# Mutating a nanobody against a TonB C-terminal domain-containing protein

The target is a TonB C-terminal domain-containing protein from unclassified Acidobacteriota.

Target sequence: MGGVVGGLPQAPPPPARVVRIGGQLVAPRKVRDVQPVYPDLAVQSRVSAVVILEARVDTRGHVKTVTVLKGHPLFDDAALAAVKQWRYQPLLLNGEPTEFILTVTVLFNLQNR

Starting nanobody, numbered sequentially rather than by an antibody scheme: EVQLAESGGGLVEPGGSLRLSCAASGRFKGIYLMGWGRQAPGKQRELVATINSGGNTFYVDSVKGRFTISRDNAKNTVYLQMNSLKPEDTAVYYCNALFWDEDGNATVSWGQGTQVTVSS

Nothing here is measured at the bench: every structure and every effect on binding is a model's prediction.

## Variant 1

The binder mutations Phe58 to Lys and Ala106 to Pro send predicted affinity sharply down. In the starting design, our baseline, Phe58 of CDR2 rests on target His72 and Leu74, while Ala106 of CDR3 only grazes the target. The variant has no reliable bound structure. Losing aromatic packing may be responsible, but the pair cannot be separated here.

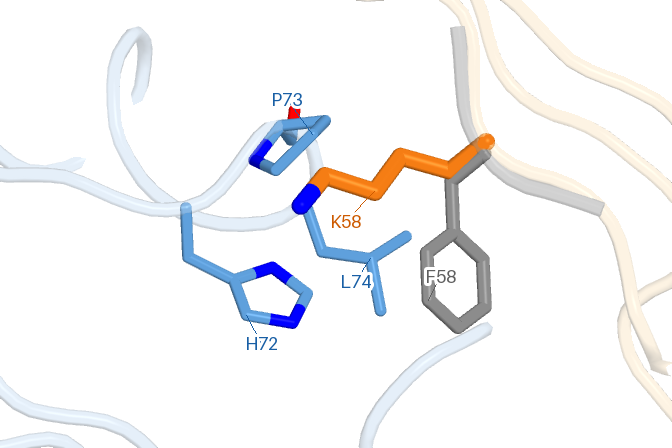
Phe58 to Lys, overlaid on the baseline pose, with the old side chain gray, the new one orange and target His72, Pro73 and Leu74 blue. Only one of the repeated predictions is pictured each time, with dashes for its possible hydrogen bonds; the discussion ignores those that don't recur across predictions.

## Variant 2

With Asn56 to Ser, predicted binding comes out about equal to the baseline's. Either CDR2 side chain lies against target Pro73, so the amide seems dispensable. Asn56 stays.

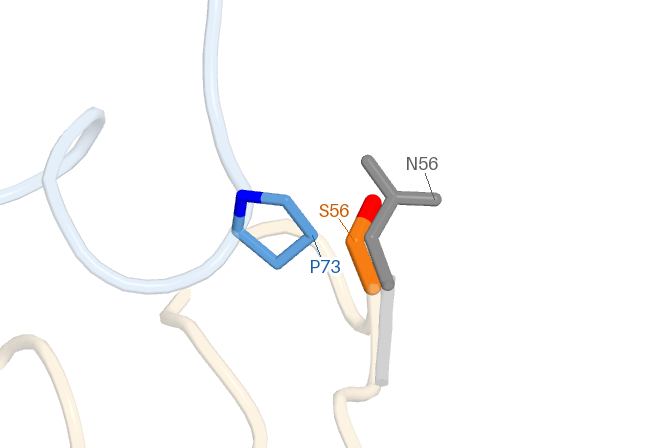
Asn56 to Ser beside target Pro73.

## Variant 3

Compared with the baseline, the binder carrying Asn52 to Thr and Asn56 to Arg shows a large loss of predicted affinity. Binder Asn52 normally hydrogen-bonds to the backbone of target Pro73. Threonine might not reach it, or arginine might crowd the loop, but the model cannot place this variant confidently. Neither mutation is kept.

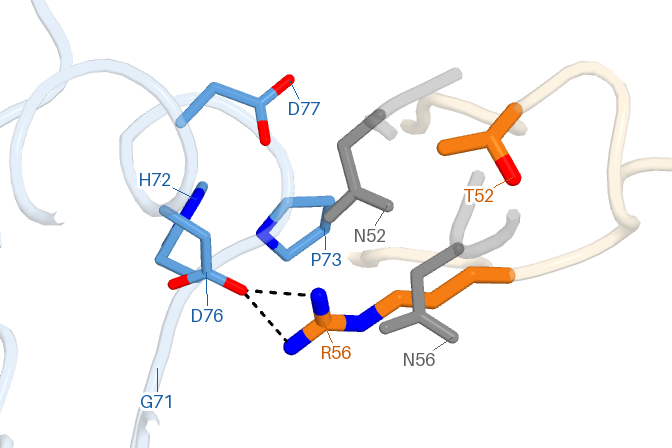
Asn52 to Thr and Asn56 to Arg near target His72, Pro73 and Asp77.

## Variant 4

Per the model, combining Tyr32 to Arg, Leu33 to Met and Asn56 to Val probably impairs recognition severely. In the baseline's CDR1, Tyr32 lies against target Asp77 and Ala81, while Leu33 contacts target Pro39 and Leu74 and makes a backbone hydrogen bond to Asp77. No dependable complex emerges to show what fails, and the baseline stands.

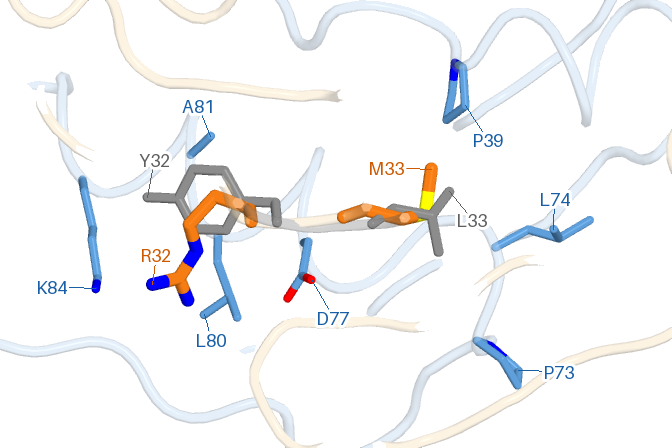
Tyr32 to Arg and Leu33 to Met near target Pro39, Leu74, Asp77 and Ala81.

## Variant 5

Tyr32 to Leu moves predicted affinity up. Leucine keeps the contact with target Asp77 but gives up Ala81. Binder Trp100 now settles onto target Ala81 and Gln85, while binder Gly104 loses its backbone hydrogen bond to Gln85. The smaller side chain may make room for tryptophan on this helix. This becomes the baseline.

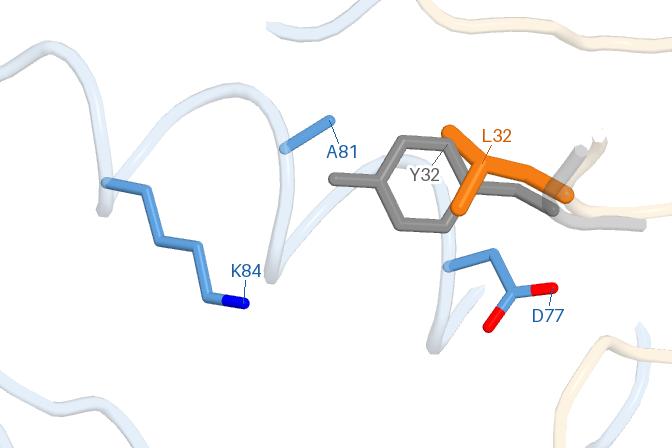
Tyr32 to Leu beside target Asp77, Ala81 and Lys84.

## Variant 6

With Gly30 to Phe, Phe58 to Tyr and Ala106 to Gln, modelled binding comes out level with the baseline. Binder Phe30 finds no lasting contact, Tyr58 still covers target His72 and Leu74, and Gln106 reaches target Val37 and Ala81. Binder Trp110 gains target Gln44 as binder Leu98 leaves target Asp77. With no net benefit, none is adopted.

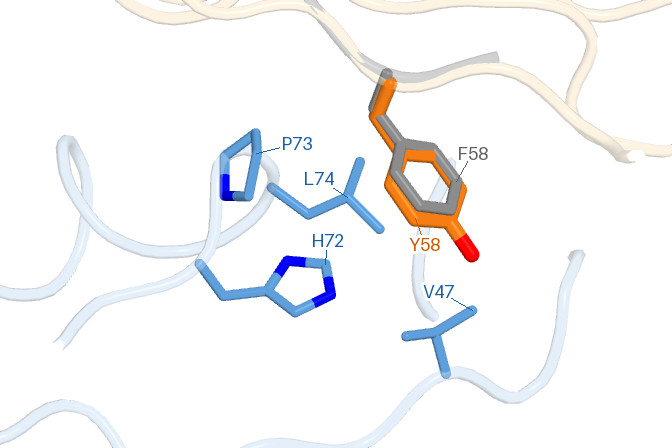
Phe58 to Tyr with target Val47, His72, Pro73 and Leu74.

## Variant 7

Against the baseline, the binder carrying Gly35 to Leu, Leu98 to Asp and Asn105 to Glu shows a steep loss of computed affinity. Binder Leu98 normally sits on target Val37, Asp77 and Ala78; the other two positions make only glancing contact. Aspartate would put negative charge on a partly nonpolar patch beside another carboxylate, a plausible but unproven cause. The variant lacks a credible pose and is dropped.

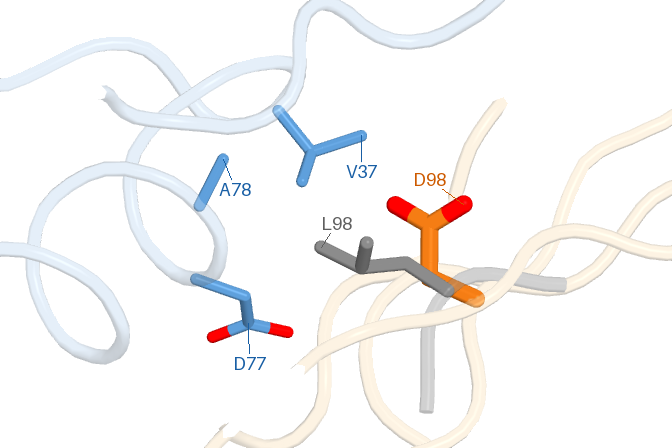
Leu98 to Asp with target Val37, Asp77 and Ala78.

## Variant 8

The model suggests that Leu32 to Ile, Ser53 to Thr and Gly104 to Ser together greatly impair recognition. Baseline Ser53 hydrogen-bonds to target Asp77 through both backbone and side chain, and binder Leu32 touches the same aspartate. Branching near the backbone at either position might disturb this arrangement, though the variant's placement is too uncertain to tell. The baseline holds.

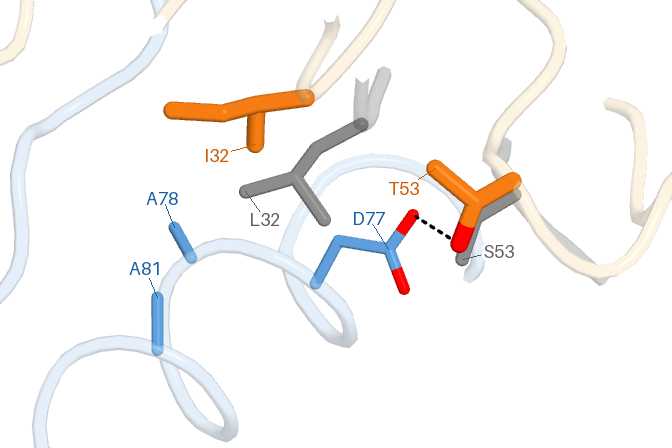
Leu32 to Ile and Ser53 to Thr near target Asp77, Ala78 and Ala81.

## Variant 9

For Leu33 to Ile, Asn56 to Gly and Ala106 to Pro, the affinity prediction points up. Ile33 trades target Pro39 for Leu74 and Asp77, keeping the backbone hydrogen bond to Asp77. Gly56 largely releases target Pro73, while Pro106 fits against target Val37, Ala81 and Gln85, which alanine only brushed.

All three enter the baseline, and none can take sole credit. Since proline is tolerated here, Lys58 becomes the likelier problem in variant 1.

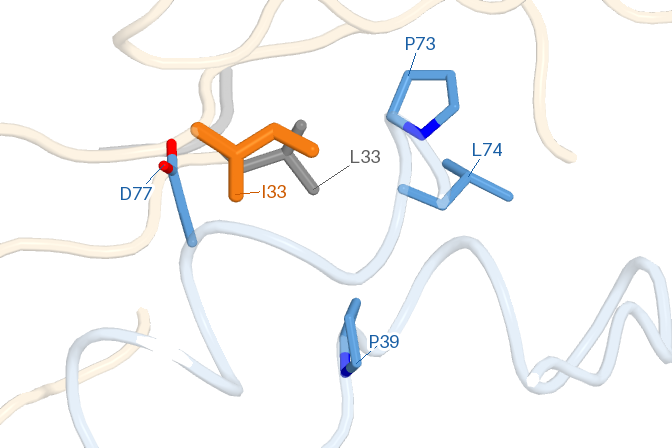
Leu33 to Ile with target Pro39, Pro73, Leu74 and Asp77.

## Variant 10

With Phe58 to Tyr alone, binding is expected to be about the same as the baseline's. The ring still meets target His72 and Leu74, although the contact with Pro73 lapses. The hydroxyl apparently adds little, and Phe58 stays.

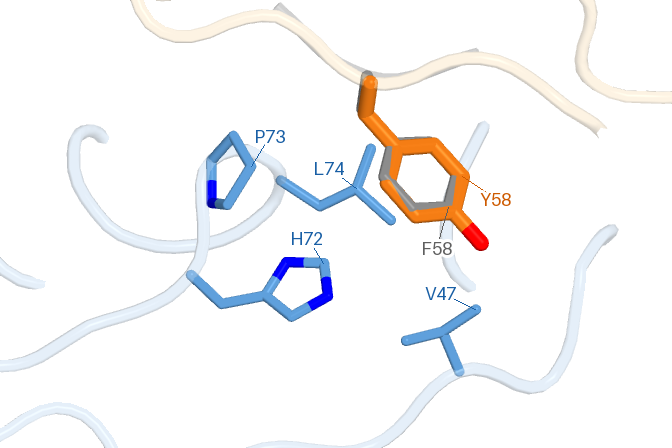
Phe58 to Tyr beside target Val47, His72, Pro73 and Leu74.

## Variant 11

Relative to the baseline, the binder carrying Gly35 to Arg shows a large loss of predicted affinity. Glycine just grazes target Leu41, and the arginine variant yields no trustworthy complex. There may be no room for a large side chain, which would also fit Leu35 in variant 7. Gly35 stays.

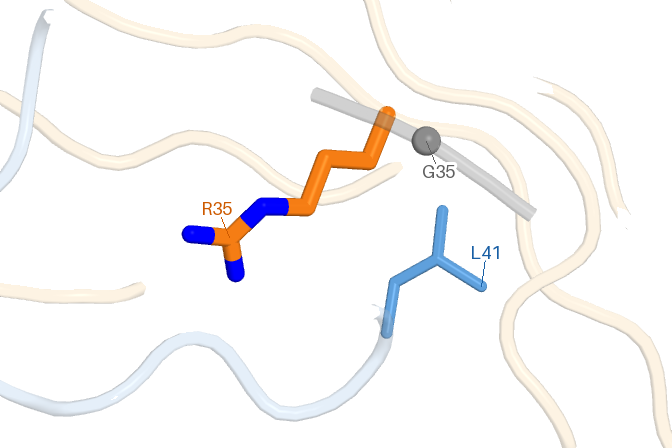
Gly35 to Arg beside target Leu41.

## Variant 12

Per the model, Ile31 to Leu with Val108 to Thr probably enhances recognition. Binder position 31 has no steady target contact either way. In CDR3, valine only skimmed target Val37 and Asp40, whereas the similarly shaped threonine sits against Asp40 and hydrogen-bonds to it. Binder Asn96 also gains a hydrogen bond to that aspartate, and binder Thr50 reaches target Leu41.

The new hydroxyl is the likelier explanation, though it is not tested alone. Both mutations join the baseline.

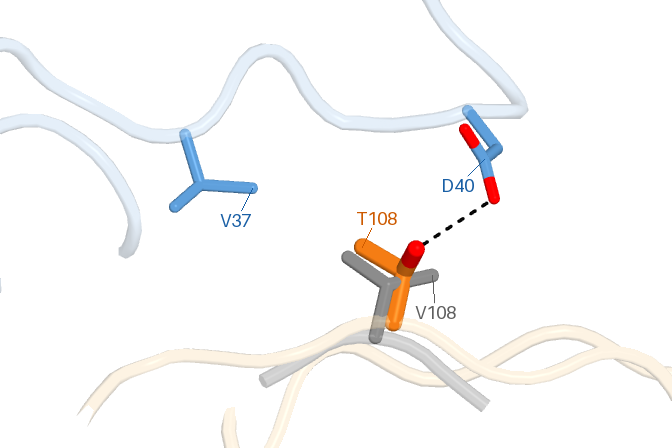
Val108 to Thr with target Val37 and Asp40.

## Variant 13

Ile33 to Arg, Thr50 to Ile and Ser53 to Gly take predicted affinity far down. Arg33 loses target Leu74, Ile50 exchanges target Leu41 for Pro73, and Gly53 keeps only the backbone hydrogen bond to target Asp77. Binder Asn52 also loses its hydrogen bond to target Pro73, and binder Phe58 leaves target Pro73 and Leu74. Binder Leu98 regains target Asp77, but the hold on the neighbouring loop appears to loosen. The set is discarded.

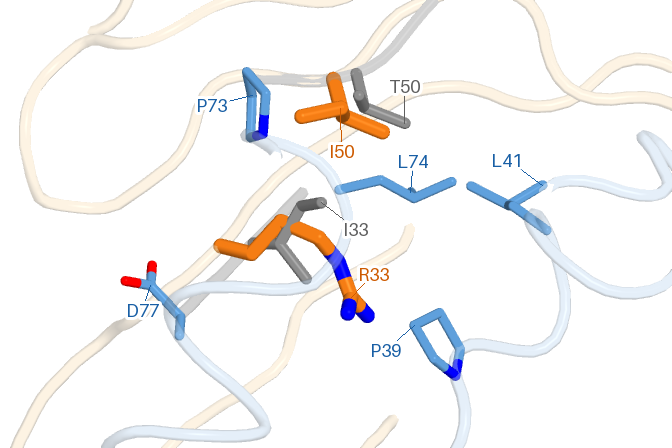
Ile33 to Arg and Thr50 to Ile near target Leu41, Pro73, Leu74 and Asp77.

## Variant 14

With Phe58 to Tyr on the current baseline, computed binding comes out essentially unchanged. Both rings cover target His72, Pro73 and Leu74, suggesting that their shared aromatic surface is what counts. Phe58 is retained.

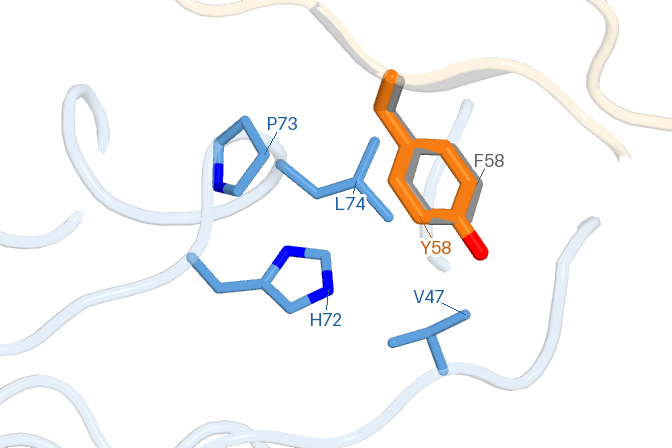
Phe58 to Tyr near target Val47, His72, Pro73 and Leu74.

## Variant 15

Compared with the baseline, the binder carrying Leu32 to Gly shows a loss of predicted affinity. Glycine scarcely reaches target Asp77, which also loses binder Ile33 while picking up binder Leu98. Farther away, binder Asn96 loses its hydrogen bond to target Asp40, and binder Trp100 leaves target Gln85. Leu32 seems to support contacts beyond its own, and it stays.

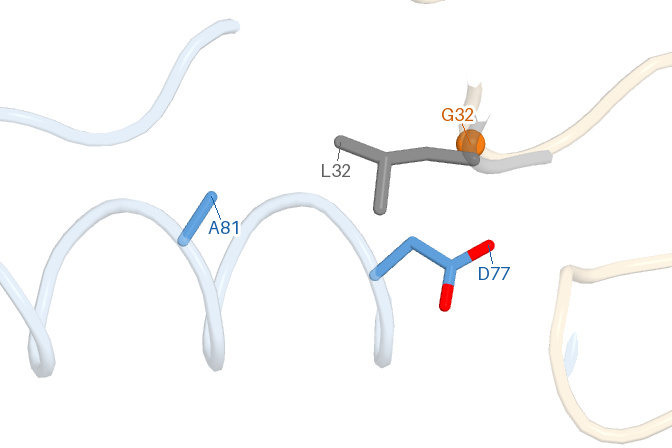
Leu32 to Gly beside target Asp77 and Ala81.

## Variant 16

According to the model, Gly56 to Ser probably leaves recognition intact. Serine picks up contact with target Pro73 as binder Phe58 gives it up, perhaps an even trade. Gly56 stays.

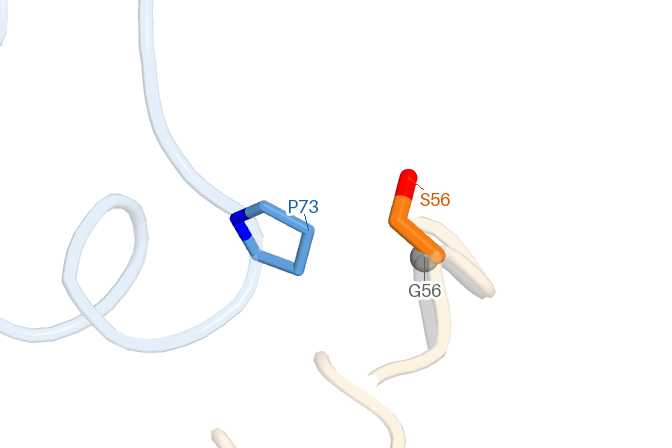
Gly56 to Ser beside target Pro73.

## What this target wants from a binder

The best design is variant 12, predicted to bind far better than the start. It carries Ile31 to Leu, Tyr32 to Leu, Leu33 to Ile, Asn56 to Gly, Ala106 to Pro and Val108 to Thr.

Final sequence: EVQLAESGGGLVEPGGSLRLSCAASGRFKGLLIMGWGRQAPGKQRELVATINSGGGTFYVDSVKGRFTISRDNAKNTVYLQMNSLKPEDTAVYYCNALFWDEDGNPTTSWGQGTQVTVSS

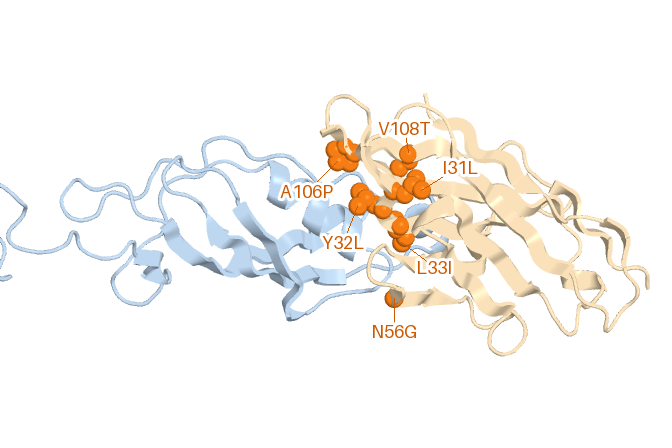
The final complex, with the target pale blue, the binder pale orange and the side chains that differ from the start as orange spheres.

The predictions favor hydrogen-bond partners for two helical aspartates. Target Asp77 takes binder Ser53 and the backbone of Ile33, while target Asp40 takes binder Asn96, Thr108 and Trp110.

Around these bonds they favor largely nonpolar packing. At binder position 32, medium-sized leucine does better than tyrosine or glycine. Binder Leu98, Trp100 and Pro106 together cover target Val37, Ala78, Ala81 and Gln85, while the binder's Arg45, Leu47 and Thr50 line the target helix around Leu41 and Gln44. The target's His72 to Leu74 loop suits the binder's aliphatic Ile33, hydrogen-bonding Asn52 and either Phe or Tyr at 58, with Asn, Ser or Gly tolerated at 56.

The predictions argue against arginine at binder position 35 and against stripping the side chain from 32. Less certainly, because these mutations come only in combinations, they disfavor other bulk at 35, charge at 32, 33, 58 or 98, and replacing the binder's Asn52 or Ser53.